# Side-chain replacements in a minibinder against an ABM domain

A phenylalanine on a target helix, with methionines, alanines and glutamates around it, marked the site studied on an ABM domain-containing protein from Phaeosphaeriaceae. All structures and binding outcomes described here were computed, not measured.

Target sequence: MAASATPQAAITTSVHVKVIVDPVNTAAFLAALKRAQTVVTALPESVSWELYHKPEAPGEFRYTENWNASLEWIMAAAAENEACQEYFATTEKMLIKPREMEVWTRMDGDGWVVLKE

Starting 69-residue minibinder: SDLEELIRLMREFIRLFKKAIRIMEEMKRTGDSDRKEELFREFVEIWQEMMILAYMIRKAMRRIAEEAR

Computed backbone of the complex, before any changes:
């Protein structure tokens, strides 16, 4: 398991974050999130980034970040990035509940990855 | 003062950084998946607090630099 991973971490990591903001803060939240998204997706290690919402539940969002990097690298890169720091600092007071974060490793090989054009 | 605030923020950042290291070391040692999940949630909370502090530290440093002009 851990022994099969290399030190340079050819691991594809998926970070899934659920946030619920007071609906009155939606515009401010999305503006802050857009600034962070812009900086994150400019990194070569960022593979894709998507934002989802539920029309029936205003203020509830989920975003997914797919990375060609280890979790440790991702967290360190975010911690040193001012736009990421700003996002956390300014949106903290907008949340109704703590962020829910899940981290997954993509299963590579055996045809599990199918990318359509 | 802005300098006193900066020192206070940096001390808190260091305290959290040390705590984060201890949590990561415990996650490496434990074989209990429930314990690892609990530790990971705590680590993520600390990591988010550290990012907030880092932003506040940046802003304090900029104010000090501007005052020195």

The binder met the target through its second helix, where every replacement lay unless noted. Binder Phe40, Phe43 and Val44 covered target Leu71, Met75, Met101 and Val103. Binder Trp47, Gln48, Met51 and Ile52 surrounded target Phe88, while Arg58 and Arg62 paired with target Glu82. Each design was made from the best so far, the incumbent, and compared with it.

## p.Phe43Leu and p.Gln48Trp

Leu43 with Trp48 was expected to reduce affinity sharply. Binder Phe43 had rested on target Met75, and Gln48 on target Phe88. The variant could not be placed reliably, so lost packing and crowding were only possible explanations.

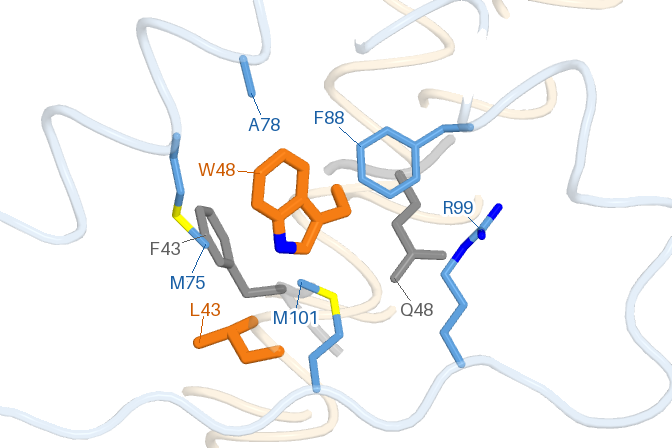
The replacements p.Gln48Trp and p.Phe43Leu, with old side chains gray, new ones orange, and target residues including Met75 and Phe88 blue. The close-ups each come from a single predicted structure, whose polar contacts are dashed; only those that persist from model to model count as bonds in the text.

## p.Gln48Asp and p.Ala54Ser

Introducing Asp48 and Ser54 was expected to enhance affinity, and this design became the incumbent. Asp48 stayed against target Phe88 and added a salt bridge to target loop residue Arg99, while Ser54 kept alanine's contact with target Gln85. Binder Phe40 gained target Met101, and Trp47 lost its hydrogen bond to the target Met75 backbone. The new charge pair was a plausible cause, though neither replacement was tested alone.

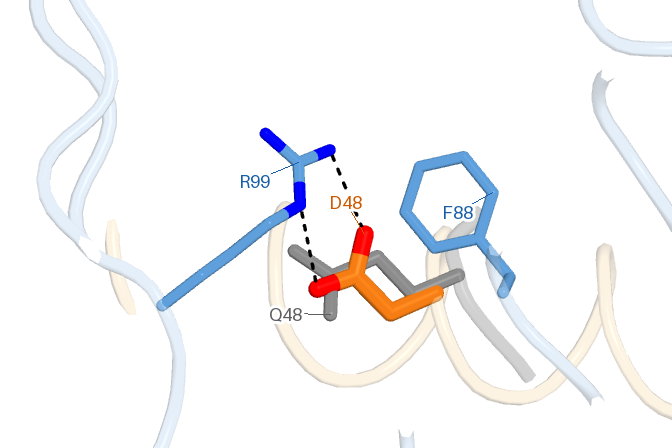
The replacement p.Gln48Asp beside target Phe88 and Arg99.

## p.Phe43Trp and p.Val44Ala

Reduced affinity was expected from Trp43 with Ala44. They still touched target Met75 and Met101, respectively, but binder Arg58 lost its hydrogen bond to the target Glu80 backbone. Enlarging one side chain while shrinking its neighbor may have shifted the helix.

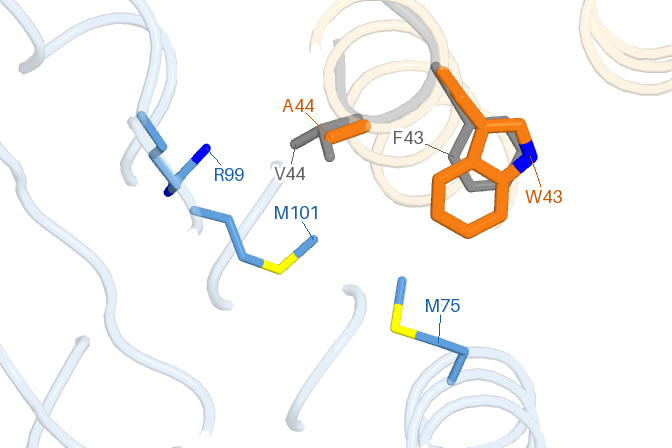
The replacements p.Phe43Trp and p.Val44Ala near target Met75 and Met101.

## p.Val44Asp and p.Trp47Val

The combination of Asp44 and Val47 was expected to reduce affinity greatly, and gave no dependable complex. Binder Val44 had covered target Met101, and Trp47 had spanned target Met75, Ala78 and Phe88. A carboxylate and a much smaller side chain probably suited this nonpolar surface poorly.

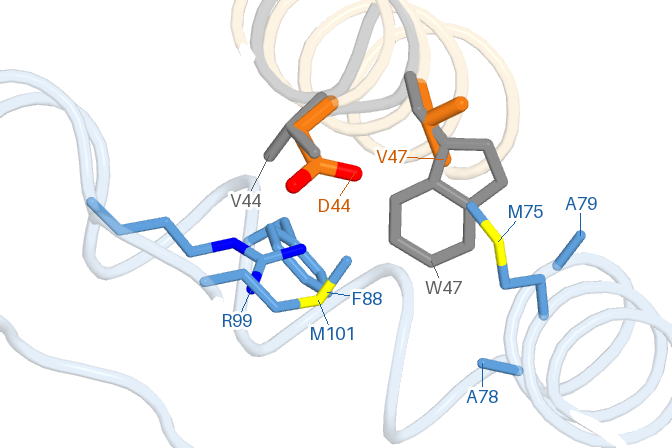
The replacements p.Trp47Val and p.Val44Asp laid onto the earlier pose, near target Met75, Phe88 and Met101.

## p.Glu45Asp, p.Met51Val and p.Tyr55Pro

Together, Asp45, Val51 and Pro55 were expected to reduce affinity severely. Binder Glu45 had touched target Pro98, while Met51 and Tyr55 lay along the helical surface around target Gln85. The new arrangement was uncertain, but proline lacks a backbone hydrogen-bond donor and may have disrupted the binder helix.

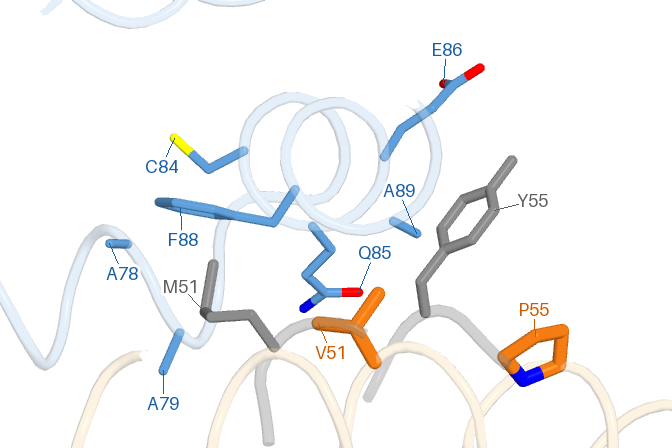
The replacements p.Met51Val and p.Tyr55Pro near target Gln85, Phe88 and Ala89.

## p.Val44His and p.Trp47Glu

A large reduction in affinity was expected with His44 and Glu47. No trustworthy placement emerged. Polar groups had supplanted the hydrophobic side chains covering target Met101, Met75 and Phe88, again suggesting that this patch needed nonpolar partners.

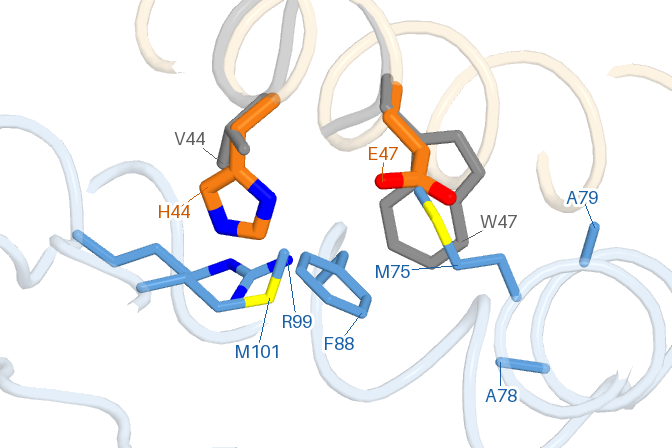
The replacements p.Trp47Glu and p.Val44His laid onto the earlier pose, near target Met75, Phe88 and Met101.

## p.Phe43Arg and p.Arg58Phe

Installing Arg43 and Phe58 was expected to reduce affinity steeply, and left the binding geometry unresolved. The exchange put a charge where a ring had met target Met75, and a ring where arginine had made polar bonds to target Glu80, Glu82 and Gln85. Either mismatch could have mattered.

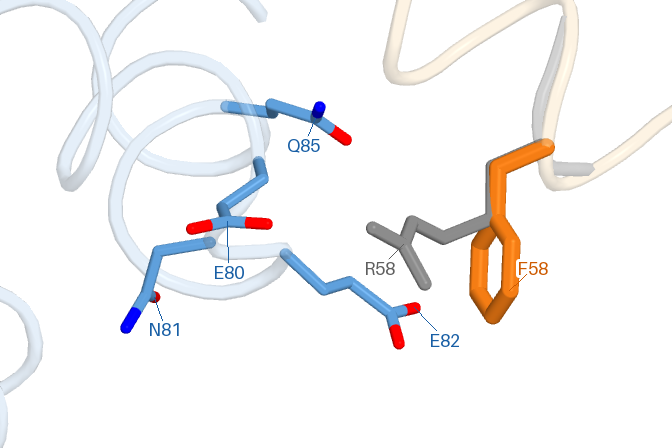
The replacement p.Arg58Phe laid onto the earlier pose, near target Glu80, Glu82 and Gln85.

## p.Asp48Ser and p.Met51Gln

Ser48 with Gln51 was expected to reduce affinity. Serine kept the contact with target Phe88 but lost the bridge to Arg99. Glutamine hydrogen-bonded to target Gln85 but gave up methionine's packing against target Ala78 and Cys84. The new bond apparently did not repay these losses.

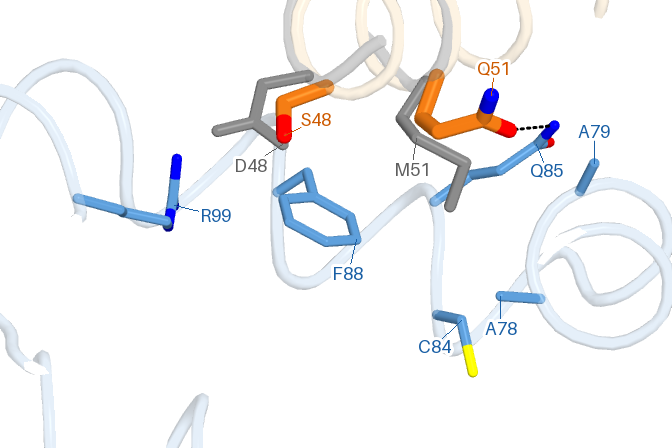
The replacements p.Met51Gln and p.Asp48Ser near target Gln85, Phe88 and Arg99.

## p.Ile52Met and p.Arg62His

Affinity was expected to be much reduced by Met52 and His62. Binder Ile52 had touched target Phe88, Ala89 and Glu92, and Arg62 had paired with target Glu82. Mostly neutral histidine would replace that charge poorly, but without a credible complex the cause remained open.

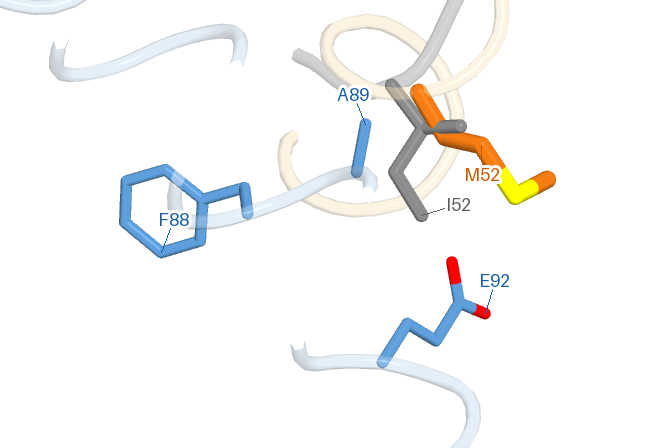
The replacement p.Ile52Met beside target Phe88, Ala89 and Glu92.

## p.Phe40Leu and p.Asp48Ser

Pairing Leu40 with Ser48 was expected to reduce affinity greatly. Leucine reached target strand residue Val103 but no longer Met101, and serine again forfeited the bridge to target Arg99. This design fared worse than the earlier one containing Ser48, hinting that the ring at binder position 40 mattered.

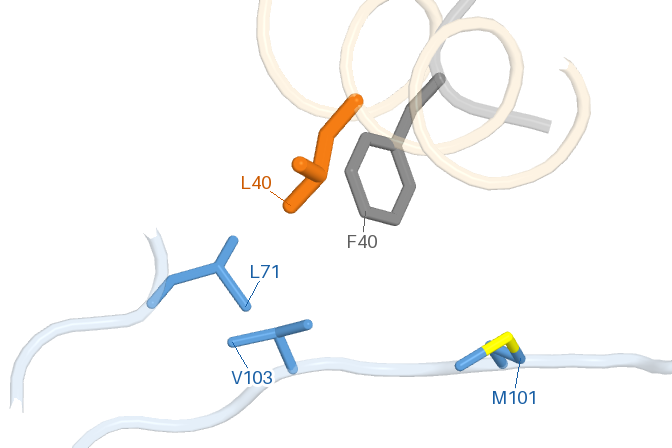
The replacement p.Phe40Leu near target Leu71, Met101 and Val103.

## p.Phe40Tyr, p.Tyr55Trp and p.Arg62Glu

The design with Tyr40, Trp55 and Glu62 was expected to have far lower affinity, and could not be positioned with confidence. Glu62 may have repelled target Glu82, arginine's former partner. The added hydroxyl near target Val103 and the larger ring near target Glu86 could also have contributed.

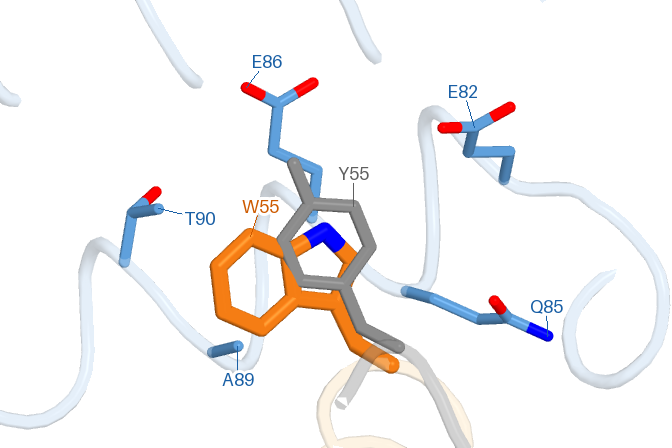
The replacement p.Tyr55Trp near target Glu82, Gln85, Glu86 and Ala89.

## p.Met10Glu, p.Glu45Gln and p.Ser54Lys

Together, Glu10, Gln45 and Lys54 were expected to enhance affinity, and all were carried forward. Lysine kept serine's contact with target Gln85, reached Ala79 and formed a salt bridge with Glu80. Gln45 still touched target Pro98, and position 10, in the binder's first helix, made no persistent contact before or after. Lysine's length and charge offered the likeliest explanation, though its effect was not isolated.

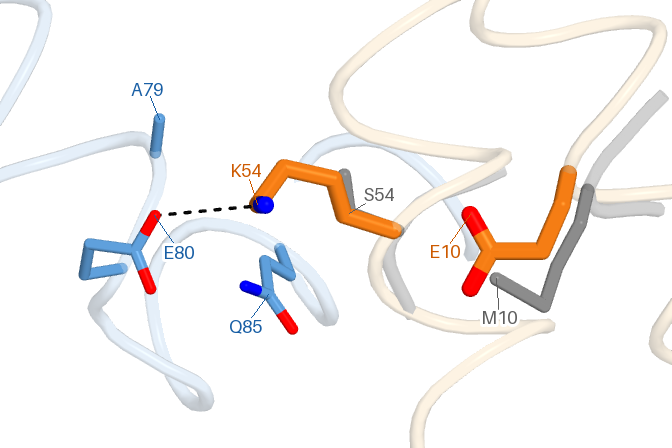
The replacements p.Ser54Lys and p.Met10Glu, shown with target Ala79, Glu80 and Gln85.

## p.Phe40Pro and p.Ile52Leu

Pro40 with Leu52 was expected to reduce affinity sharply. Proline lost target Val103 and only grazed Met101, while leucine retained target Ala89 but lost Phe88 and Glu92. Binder Met24 newly met target Leu71, Glu72 and Met75, suggesting that the binder had shifted.

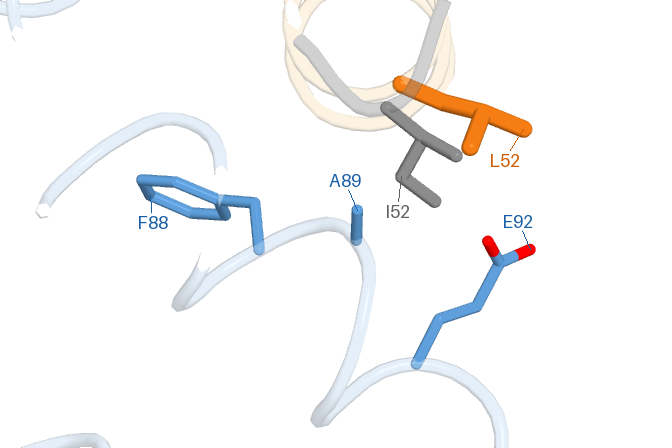
The replacement p.Ile52Leu beside target Phe88, Ala89 and Glu92.

## p.Gln45Ile, p.Tyr55Arg and p.Arg58Asp

A severe reduction in affinity was expected from Ile45, Arg55 and Asp58, with no reliable binding mode. Aspartate put a negative charge where arginine had paired with target Glu82, probably causing repulsion. The ring lying over target Gln85 and Glu86 was also gone, and any effect at target Pro98 was unknown.

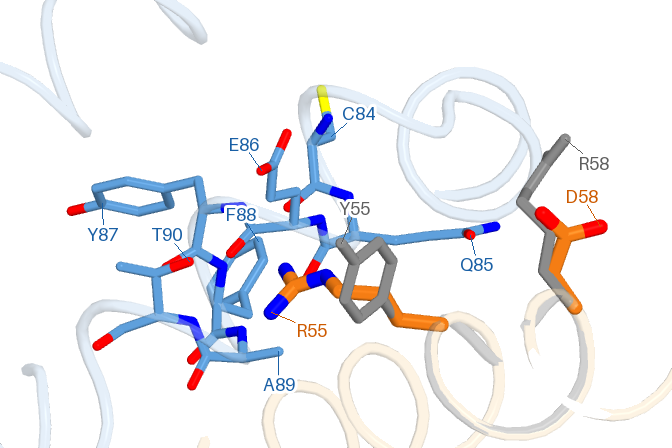
The replacements p.Tyr55Arg and p.Arg58Asp laid onto the earlier pose, near target Gln85, Glu86 and Ala89.

## p.Glu49Arg and p.Ile52Ala

Enhanced affinity was expected from Arg49 with Ala52, making this design the incumbent. Binder Glu49 had lacked a stable partner, whereas arginine formed a salt bridge with target Glu92. Alanine kept target Phe88 and Ala89 but released Glu92, possibly making room for the arginine. Their contributions were not separated.

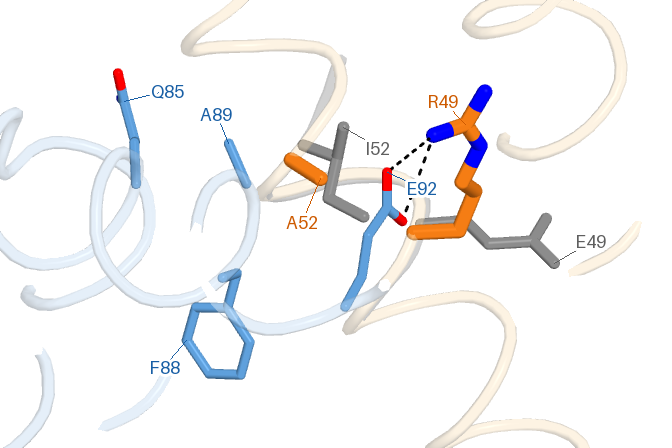
The replacements p.Ile52Ala and p.Glu49Arg near target Phe88, Ala89 and Glu92.

## p.Phe43Met and p.Lys54Tyr

Introducing Met43 and Tyr54 was expected to reduce affinity greatly. Methionine did not maintain phenylalanine's contact with target Met75. Tyrosine kept target Gln85 but lost Ala79 and the Glu80 salt bridge. Extra packing by binder Arg49 and Met51 apparently could not compensate.

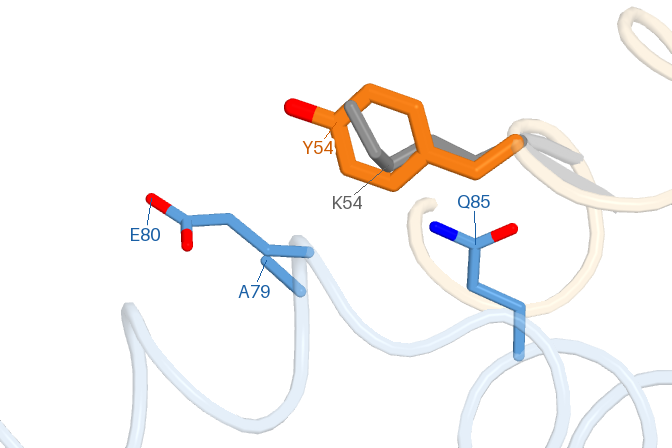
The replacement p.Lys54Tyr beside target Ala79, Glu80 and Gln85.

## p.Ile23Leu and p.Trp47Tyr

Leu23 with Tyr47 was expected to leave affinity about unchanged, so the incumbent stayed. Neither residue at position 23, in the binder's first helix, engaged the target steadily. Tyrosine lost target Ala78 and Phe88 but stayed against Met75 and hydrogen-bonded to its backbone. Binder Met51 picked up target Ala78 and Cys84, perhaps helping to balance the exchange.

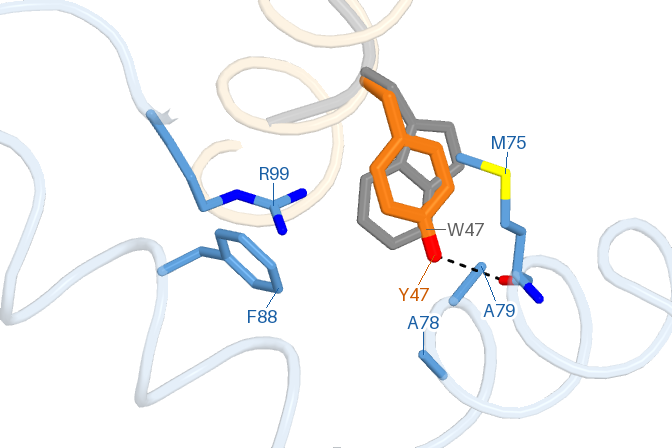
The replacement p.Trp47Tyr near target Met75, Ala78 and Phe88.

## p.Trp47Tyr and p.Arg62Lys

Little change in affinity was expected from Tyr47 with Lys62, and neither was kept. Tyrosine again bonded to the target Met75 backbone, while lysine did not preserve arginine's bridge to target Glu82. That bridge seemed dispensable here, perhaps because binder Arg58 still engaged the same glutamate.

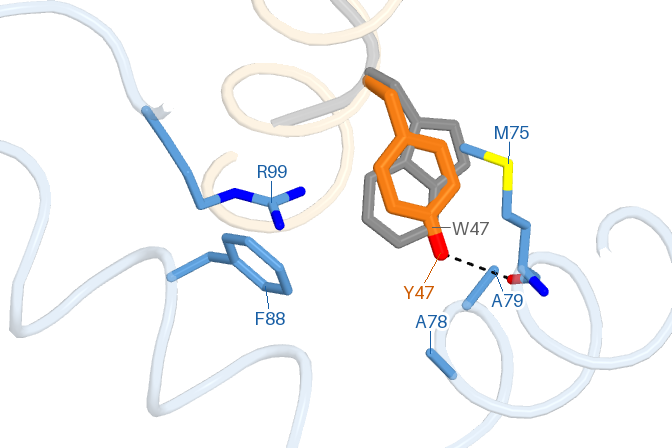
The replacement p.Trp47Tyr with target Met75, Ala79 and Phe88.

## The overall best design

The best design carried p.Met10Glu, p.Glu45Gln, p.Gln48Asp, p.Glu49Arg, p.Ile52Ala and p.Ala54Lys, the last by way of serine. Together they were expected to enhance affinity greatly over the start, and the interface was predicted with confidence.

Final sequence: SDLEELIRLEREFIRLFKKAIRIMEEMKRTGDSDRKEELFREFVQIWDRMMALKYMIRKAMRRIAEEAR

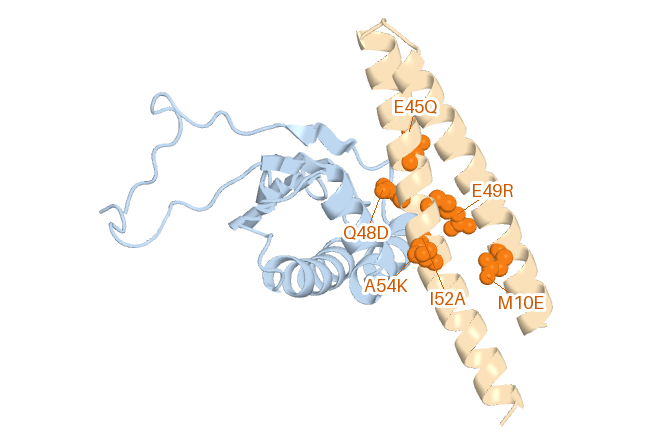
The final complex, with the target pale blue, the binder pale orange and side chains that differ from the start as orange spheres.

## What the predictions favored

The predictions favored a helix with a hydrophobic face: binder Phe40 and Val44 on target Met101, with Phe40 also reaching Val103; binder Phe43 on target Met75; and binder Met51 and Ala52 against target Phe88. Binder position 47 suited a large aromatic, either tryptophan or tyrosine, and Tyr55 covered the surface around target Gln85.

Around that face they favored complementary charges, with binder Asp48, Arg49, Lys54 and Arg58 meeting target Arg99, Glu92, Glu80 and Glu82, respectively. Binder Arg62 appeared less essential.

They disfavored designs with proline in the contact helix, charges at binder positions 43, 44 or 47, acids facing target Glu82, or replacements of binder Phe40 or Phe43. Because every design combined replacements, these preferences at individual positions remained inferences.